The starting design was an antibody Fv directed at a DUF3244 domain-containing protein from Chitinophagaceae, and the model could not place it on that target with any confidence. All structures and outcomes described here were computed with a structural model, and none was verified by measurement.

Target sequence, possibly a single domain of the protein: MIPQAMLKITEKVKDDILEIVFSDKQLVTKSYSILCEKGSEIMKGKIAGFTQRTCLYIGELKKGKYQFQMDEHTTTTFEII

Starting design: VH: QVQLVQSGAEVKKPGSSVKVSCKASGGKFRYYTISWVRQAPGQGLEWMGWINIYFDKKNYAQKFQGRVIITADESSNTAYMELNSLKSEDTAVYYCAKHIPPNAFSEEGDWPQGMDIWGQGTMVTVSS VL: DIVLTQTPLSLPVSLGDQASISCRSSQSLLADDGDTYLHWYLQKPGQSPKLLIYKASNRFSGVPDRFSGSGSGTDFTLKISRVEAEDLGVYFCSQGVPGGRITFGAGTKLELK

Here is the predicted structure of the unmutated complex.
Amino acid sequence: MIPQAMLKITEKVKDDILEIVFSDKQLVTKSYSILCEKGSEIMKGKIAGFTQRTCLYIGELKKGKYQFQMDEHTTTTFEII
Amino acid sequence: QVQLVQSGAEVKKPGSSVKVSCKASGGKFRYYTISWVRQAPGQGLEWMGWINIYFDKKNYAQKFQGRVIITADESSNTAYMELNSLKSEDTAVYYCAKHIPPNAFSEEGDWPQGMDIWGQGTMVTVSS
Amino acid sequence: DIVLTQTPLSLPVSLGDQASISCRSSQSLLADDGDTYLHWYLQKPGQSPKLLIYKASNRFSGVPDRFSGSGSGTDFTLKISRVEAEDLGVYFCSQGVPGGRITFGAGTKLELK
């Protein structure tokens, strides 16, 4: 059984920052995508290796619901309020 | 449009300190990383340090460790650089500069890109 | 700290010439994120530096397309395809590899013959 990486993200964002916290420090750089509610990719990038807490600047995104995805099957929703 | 406006020129005696201010406008100051870079007359650019305002995280050039203090005040949108124990070789123009924000940054790792907005510079002259 | 060596230190040109400026680093500037943290600045006389190229090859907003950056690892080049009078000044390379301290090259003065 392969342990699944765990992460927590800010579920309701007020301050233009989406905080992503991994349960264990990441050893390699990973790609991410942010999708709008309709499923279109509106932002993408990379999270550097050897980090446990990463902040994404999302201040240019409109209020609403979004999906955060990583290289793997991880998908988490958040809302900009 | 983002602008950085620095405090005026200063004349200082050896052994004293100087504190240069850098006021930001036109953007979201709390998400900036601000560097301080100096240039002695006729010389190149010398990086002194930066502050990431969101995390209050600082990184200093080894040459200035222990003599430079970089701070920021979110209520006034102003960054500061204080240089202590001034010597004649500290005579220079001191610039503040904002870095291009990365899409991601972290308390532990991700670092600023190039410096896209520069202040006008502050001349500091150290003489007896 | 990472040392950046610029060559030449002085580059006399005629207007309309192609110009090429080299920056060589003591260590690789390729970071774990796949980006190369080498930047180019122009400082005109009496002015603050201005960003031209960031992360080796990305032209900053408003910079004319006659400027291009290239290179990888430790060897980098800034090219100006046709020098104009407004391009005269001192060019600096700079590195900011994550986890380290920022450094500058000594500068290359682009000046008229």
């Amino acid at each position: 059984m392969i342990p699944q990486a765990m992460l927590k993200i800010t579920e309701k964002v007020k301050d233009d920052i989406l905080e992503i916290v991994f349960s264990d420090k990441q050893l390699v750089t990973k790609s991410y995508s942010i999708l709008c509610e309709k499923g279109s990719e509106i932002m993408k990038g990379k999270i550097a290796g050897f980090t446990q807490r990463t902040c994404l600047y999302i201040g240019e995104l409109k209020k609403g619901k979004y999906q955060f995805q990583m290289d793997e099957h991880t998908t988490t929703t958040f809302e900009i309020i | 449009q983002v602008q950085l406006v620095q405090s005026g020129a200063e004349v200082k005696k050896p052994g004293s300190s100087v504190k240069v201010s850098c006021k930001a406008s036109g953007g979201k100051f709390r998400y900036y990383t601000i560097s301080w870079v100096r240039q002695a007359p006729g010389q190149g650019l010398e990086w002194m340090g930066w502050i990431n305002i969101y995390f209050d995280k600082k990184n200093y050039a080894q040459k200035f460790q222990g003599r430079v203090i970089i701070t920021a005040d979110e209520s006034s949108n102003t960054a500061y650089m204080e240089l202590n124990s001034l010597k004649s070789e500290d005579t220079a123009v001191y610039y503040c500069a904002k870095h291009i924000p990365p899409n991601a940054f972290s308390e532990e790792g991700d670092w600023p890109q190039g410096m896209d907005i520069w202040g006008q510079g502050t001349m500091v002259t150290v003489s007896s | 700290d990472i040392v950046l060596t610029q060559t030449p230190l002085s580059l006399p040109v005629s207007l309309g010439d192609q110009a090429s400026i080299s920056c060589r680093s003591s260590q690789s500037l390729l970071a774990d994120d796949g980006d190369t943290y080498l930047h180019w600045y122009l400082q005109k006389p009496g002015q603050s530096p201005k960003l031209l190229i960031y992360k080796a090859s990305n032209r900053f907003s408003g910079v004319p397309d006659r400027f291009s950056g290239s290179g990888s690892g430790t060897d980098f080049t800034l090219k100006i395809s046709r020098v104009e009078a407004e391009d005269l000044g001192v060019y600096f390379c700079s590195q900011g590899v994550p986890g380290g301290r920022i450094t500058f090259g000594a500068g290359t003065k682009l000046e008229l013959k």

Binder residues carry the prefix H: for the heavy chain or L: for the light chain, and unprefixed residues belong to the target. Numbering is sequential along each chain and follows no antibody scheme. Each round made substitutions in the best design so far, the incumbent, and was judged against it.

## Round 1: H:Tyr31→Phe and L:Asp33→Pro

Together, H:Tyr31→Phe in CDR-H1 and L:Asp33→Pro in CDR-L1 did essentially nothing to predicted binding. H:Phe31, lacking the tyrosine hydroxyl, lay against target Asp15, Ile17 and Tyr57, while L:Pro33 only grazed Lys46. The original residues had no reliable contacts for comparison, and the starting design remained the incumbent.

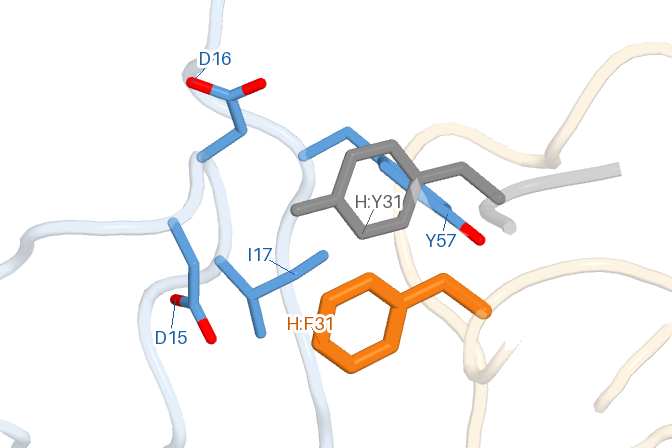
H:Tyr31→Phe near target Asp15, Asp16, Ile17 and Tyr57, with the old side chain in gray, the new one in orange and target residues in blue. Each close-up shows one of several predicted models, with close polar atoms joined by dashes; the text follows the consensus of the predictions, so the two can differ.

## Round 2: H:Lys28→His and H:Phe105→Trp

Once H:Lys28→His in CDR-H1 and H:Phe105→Trp in CDR-H3 were made, the Fv was expected to bind much as before. The pair replaced a positive side chain with a mostly neutral one and enlarged an aromatic ring. The placement stayed uncertain, and neither substitution was kept.

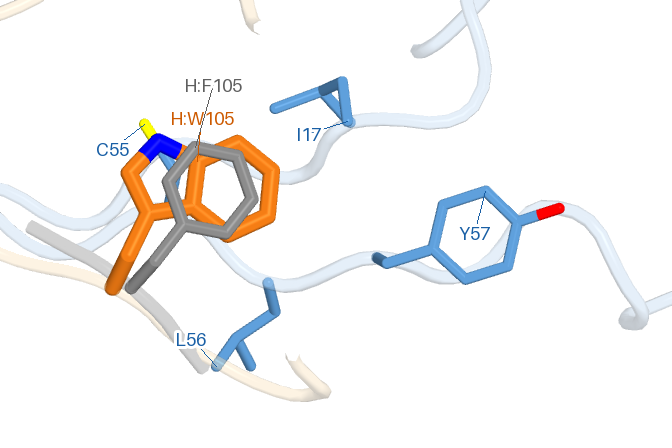
H:Phe105→Trp beside target Ile17, Cys55, Leu56 and Tyr57.

## Round 3: H:Phe105→Val

For H:Phe105→Val, the computed call was weakened binding relative to the incumbent. Neither design had a dependable pose, so contacts could not explain the loss. The small, branched valine may have offered too little surface to replace a phenyl ring, and it was dropped.

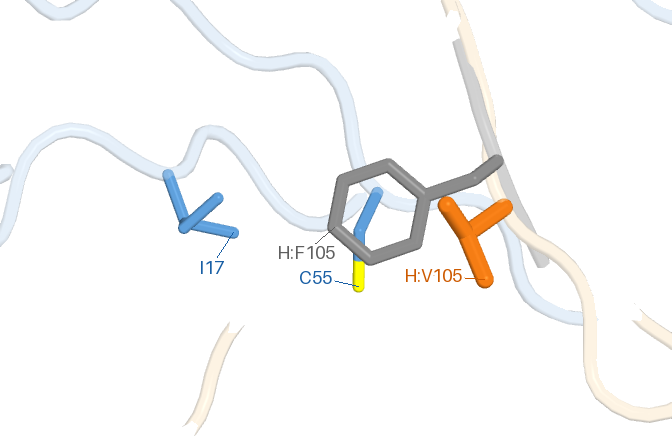
H:Phe105→Val with target Ile17 and Cys55.

## Round 4: H:Glu108→Asp

With H:Glu108→Asp in place in CDR-H3, modelled binding was about the same as for the incumbent. The substitution kept the negative charge on a side chain one methylene shorter. No clear binding mode emerged, and glutamate stayed.

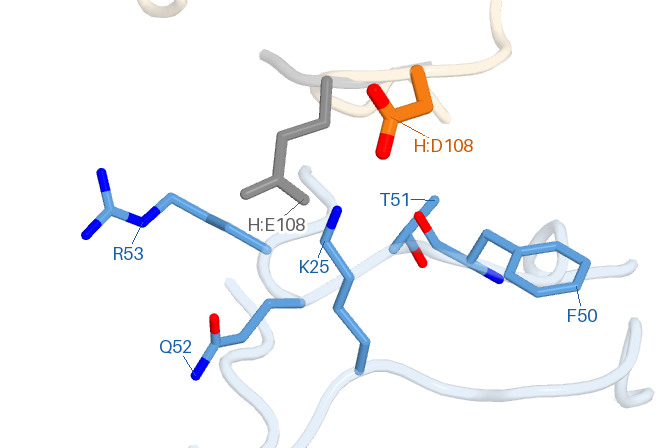
H:Glu108→Asp among target Lys25, Phe50, Thr51, Gln52 and Arg53.

## Round 5: H:Asn103→Glu and H:Asp110→Met

In a word, the prediction for H:Asn103→Glu with H:Asp110→Met was neutral. CDR-H3 gained an acid at one position and traded an acid for a flexible hydrophobic side chain at the other. The Fv still could not be placed reliably, and the pair was set aside.

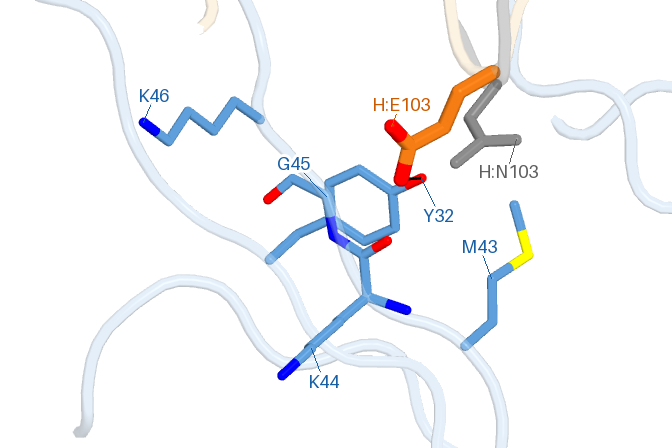
H:Asn103→Glu with target Tyr32, Met43, Lys44, Gly45 and Lys46.

## Round 6: H:Phe55→Gln

According to the model, H:Phe55→Gln in CDR-H2 likely diminished binding. There were no trustworthy contacts before or after, so it was only an inference that the polar amide gave up useful hydrophobic surface. Phenylalanine was retained.

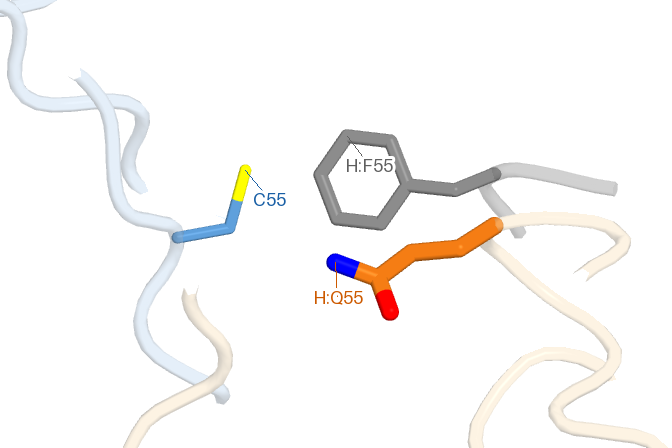
H:Phe55→Gln near target Cys55.

## Round 7: H:Phe55→Arg

What H:Phe55→Arg did to predicted binding was reduce it, and the incumbent stood. The pose again remained unresolved. With both a neutral polar residue and a long cationic one faring worse, the position appeared to prefer a nonpolar ring.

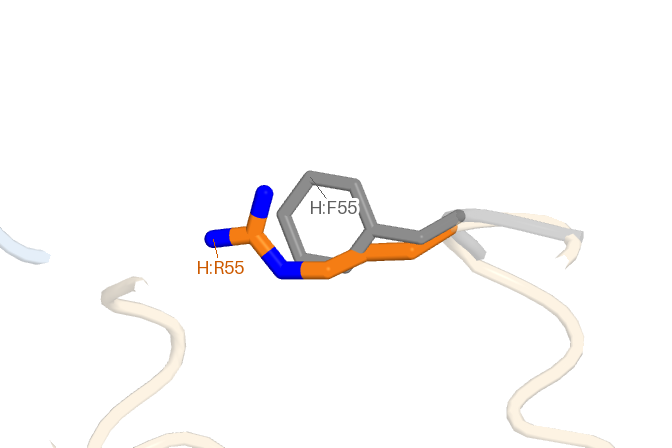
H:Phe55→Arg, with the old binder laid onto the new pose and no target residue close enough to draw.

## Round 8: H:Asn103→Lys and H:Asp110→Asn

Once H:Asn103→Lys and H:Asp110→Asn were made in CDR-H3, the Fv was predicted to bind more tightly. Where the starting design had no settled position, H:Lys103 now formed a backbone-to-backbone hydrogen bond with Tyr57, on a target strand. H:Asn110 made no consistent contact with the target.

A main-chain bond does not require lysine, and neither substitution was tried alone, so neither could take the credit. The pair made the loop less negative and may have shifted its shape toward pairing with the strand. Both were carried forward in the new incumbent.

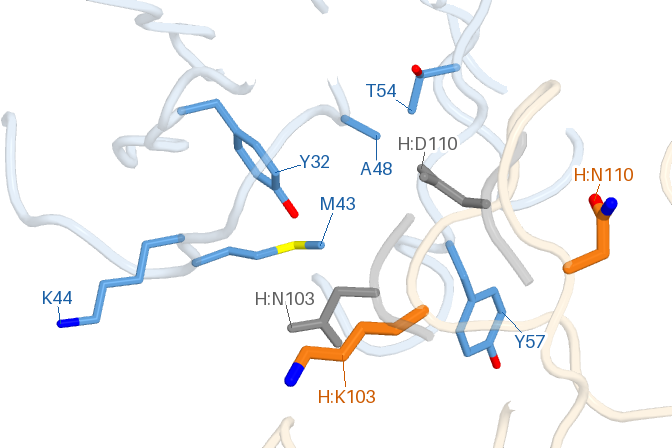
H:Asn103→Lys and H:Asp110→Asn with target Tyr32, Met43, Lys44, Ala48, Thr54 and Tyr57.

## Round 9: H:Phe105→Trp

For H:Phe105→Trp on its own, the model's call was weaker binding than the new incumbent's. Like phenylalanine, tryptophan rested on target Ile17 and Cys55 and shared a main-chain hydrogen bond with Cys55. The unchanged contacts did not explain the loss, though the larger ring may have fitted less comfortably. It was not kept.

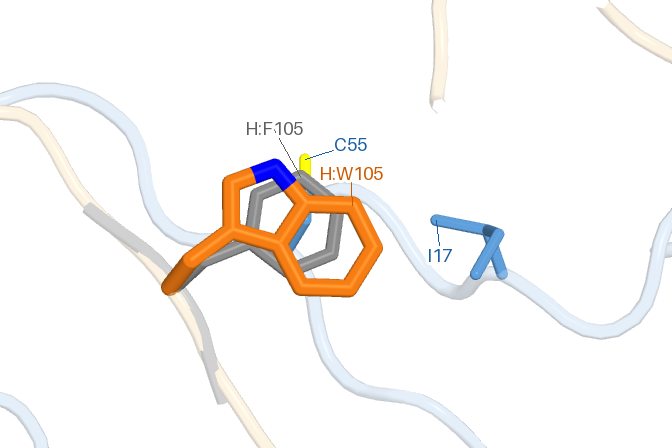
H:Phe105→Trp with target Ile17 and Cys55.

## Round 10: H:Ala104→Ile and H:Ser106→Ile

With H:Ala104→Ile and H:Ser106→Ile in CDR-H3, computed binding was far weaker than for the incumbent. H:Ala104 had just brushed target Thr54, Cys55 and Leu56, and H:Ser106 had sat against Thr51 and Thr54. The variant could no longer be placed with confidence and was discarded. Bulky, β-branched side chains may have kept the loop from approaching the strand, but either substitution could have been responsible.

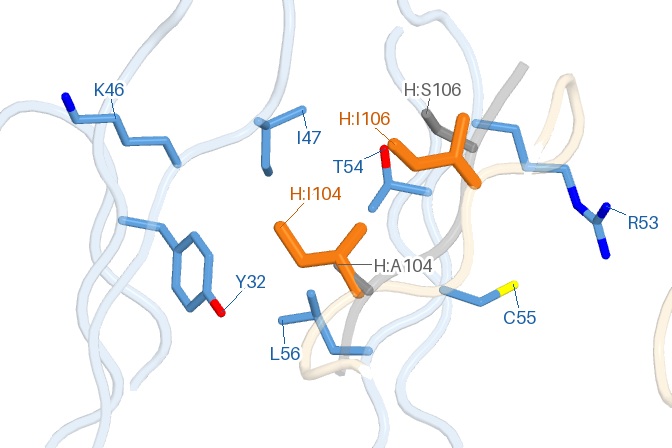
H:Ala104→Ile and H:Ser106→Ile among target residues including Arg53, Thr54, Cys55 and Leu56.

## Round 11: H:Ser106→Asp

Summed up in a word, the prediction for H:Ser106→Asp was better. Aspartate lay against target Thr51 and Thr54, just as serine had, so no new partner accounted for the gain. A short carboxylate plausibly suited these hydroxyl-bearing neighbours and the positive charge of nearby Arg53. The variant became the incumbent.

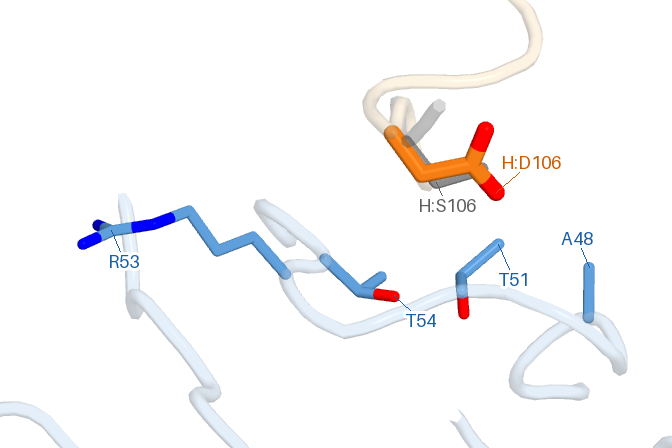
H:Ser106→Asp with target Ala48, Thr51, Arg53 and Thr54.

## Round 12: H:Tyr54→Arg and H:Glu107→Thr

By the model's account, H:Tyr54→Arg in CDR-H2 with H:Glu107→Thr in CDR-H3 likely diminished binding by a large margin. H:Tyr54 had hydrogen-bonded to target Glu19 and Arg53 while leaning on Glu19 and Cys55. H:Glu107 had lain against Thr51 and Arg53 and hydrogen-bonded to the backbone of Gln52 and Arg53.

The variant had no reliable pose and was dropped. Adding a cation and removing an acid near Arg53 may have been electrostatically unfavourable, although the two effects were not separated.

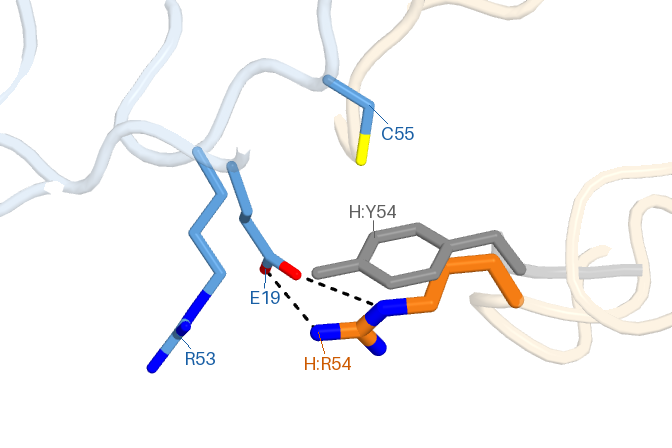
H:Tyr54→Arg with target Glu19, Arg53 and Cys55.

## Round 13: H:Phe105→Trp

The effect of H:Phe105→Trp, now beside H:Asp106, was to reduce predicted binding. Packing against target Ile17 and Cys55 and the main-chain bond to Cys55 survived, but H:Glu108 lost its contact with Thr51. This suggested that the larger ring disturbed the loop farther along, and phenylalanine stayed.

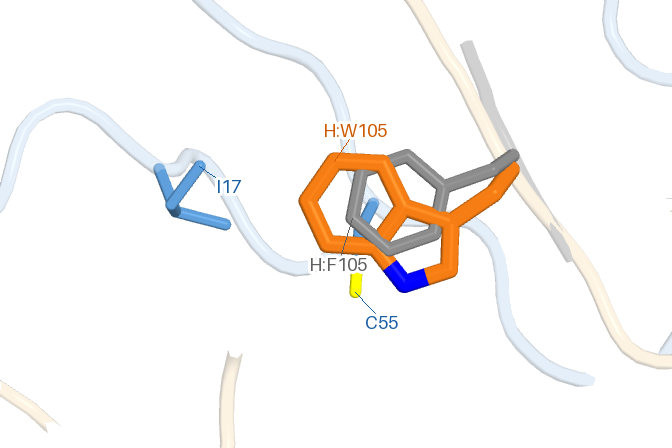
H:Phe105→Trp next to target Ile17 and Cys55.

## Round 14: H:Phe55→His

Once H:Phe55→His was made, the Fv was expected to bind far more loosely. The phenyl ring had rested against target Arg53, whereas the histidine variant had no dependable placement and was rejected. Histidine is aromatic but smaller and more polar. Taken with glutamine and arginine, it suggested that this position needed a hydrophobic face.

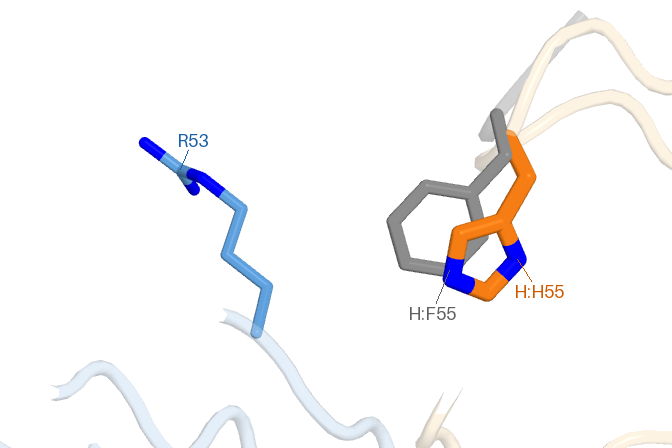
H:Phe55→His near target Arg53, with the variant laid onto the earlier design's pose.

## Round 15: H:Glu107→Asp

For H:Glu107→Asp, the computed call was improved binding relative to the incumbent. Aspartate kept the hydrogen bonds to the backbone of target Gln52 and Arg53, shifted its packing from Thr51 and Arg53 to Gln52 and Arg53, and added a backbone-to-backbone bond with Arg53.

Elsewhere, H:Tyr31 gained a backbone hydrogen bond to Tyr57, H:Phe55 reached Cys55, and H:Phe105 met Tyr57. The shorter acid probably drew the loop closer to the strand and let the neighbouring rings settle. The substitution was kept.

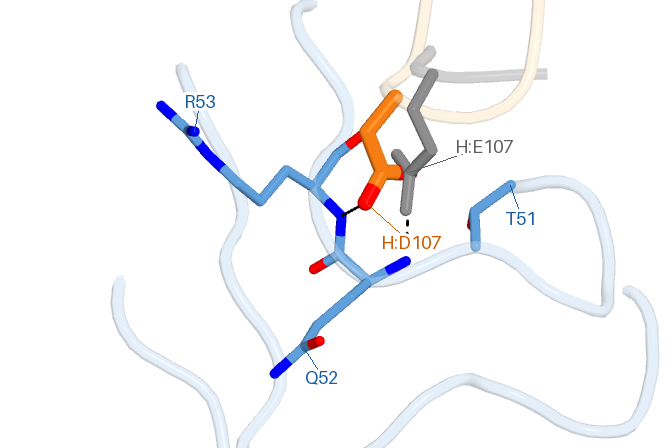
H:Glu107→Asp with target Thr51, Gln52 and Arg53.

## The resulting design

The best design overall combined H:Asn103→Lys, H:Ser106→Asp, H:Glu107→Asp and H:Asp110→Asn, all in CDR-H3. Its predicted binding was far better than the starting design's, with moderate confidence in the modelled interface.

Final design: VH: QVQLVQSGAEVKKPGSSVKVSCKASGGKFRYYTISWVRQAPGQGLEWMGWINIYFDKKNYAQKFQGRVIITADESSNTAYMELNSLKSEDTAVYYCAKHIPPKAFDDEGNWPQGMDIWGQGTMVTVSS VL: DIVLTQTPLSLPVSLGDQASISCRSSQSLLADDGDTYLHWYLQKPGQSPKLLIYKASNRFSGVPDRFSGSGSGTDFTLKISRVEAEDLGVYFCSQGVPGGRITFGAGTKLELK

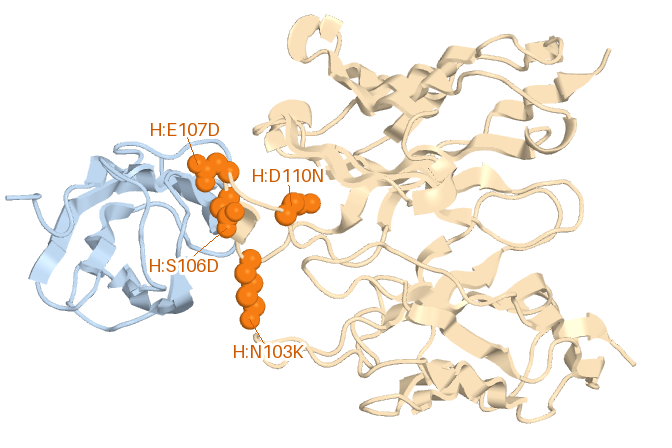
The whole final complex, with the target in pale blue, the binder in pale orange and side chains that differ from the start as orange spheres.

## What this target wanted from a binder

The predictions favoured a CDR-H3 running along the target strand from Arg53 to Tyr57, with main-chain bonds from H:Lys103 to Tyr57, H:Phe105 to Cys55 and H:Asp107 to Arg53. Short acidic side chains were preferred at H:106 and H:107, while H:Lys103 and H:Asn110 were supported only as a pair. H:Glu108 formed a salt bridge with target Lys25, and H:Pro101 rested on Tyr57.

Aromatic residues carried much of the remaining modelled interface. H:Tyr31 hydrogen-bonded to target Asp15, which H:Lys28 also touched, and lay against Ile17. H:Tyr54 hydrogen-bonded to Glu19 and Arg53, and H:Phe55 covered Arg53 and Cys55.

The predictions favoured phenylalanine over every polar replacement tried at H:55, and over valine or tryptophan at H:105. They also argued strongly against isoleucines at H:104 and H:106 together, and against combining arginine at H:54 with threonine at H:107.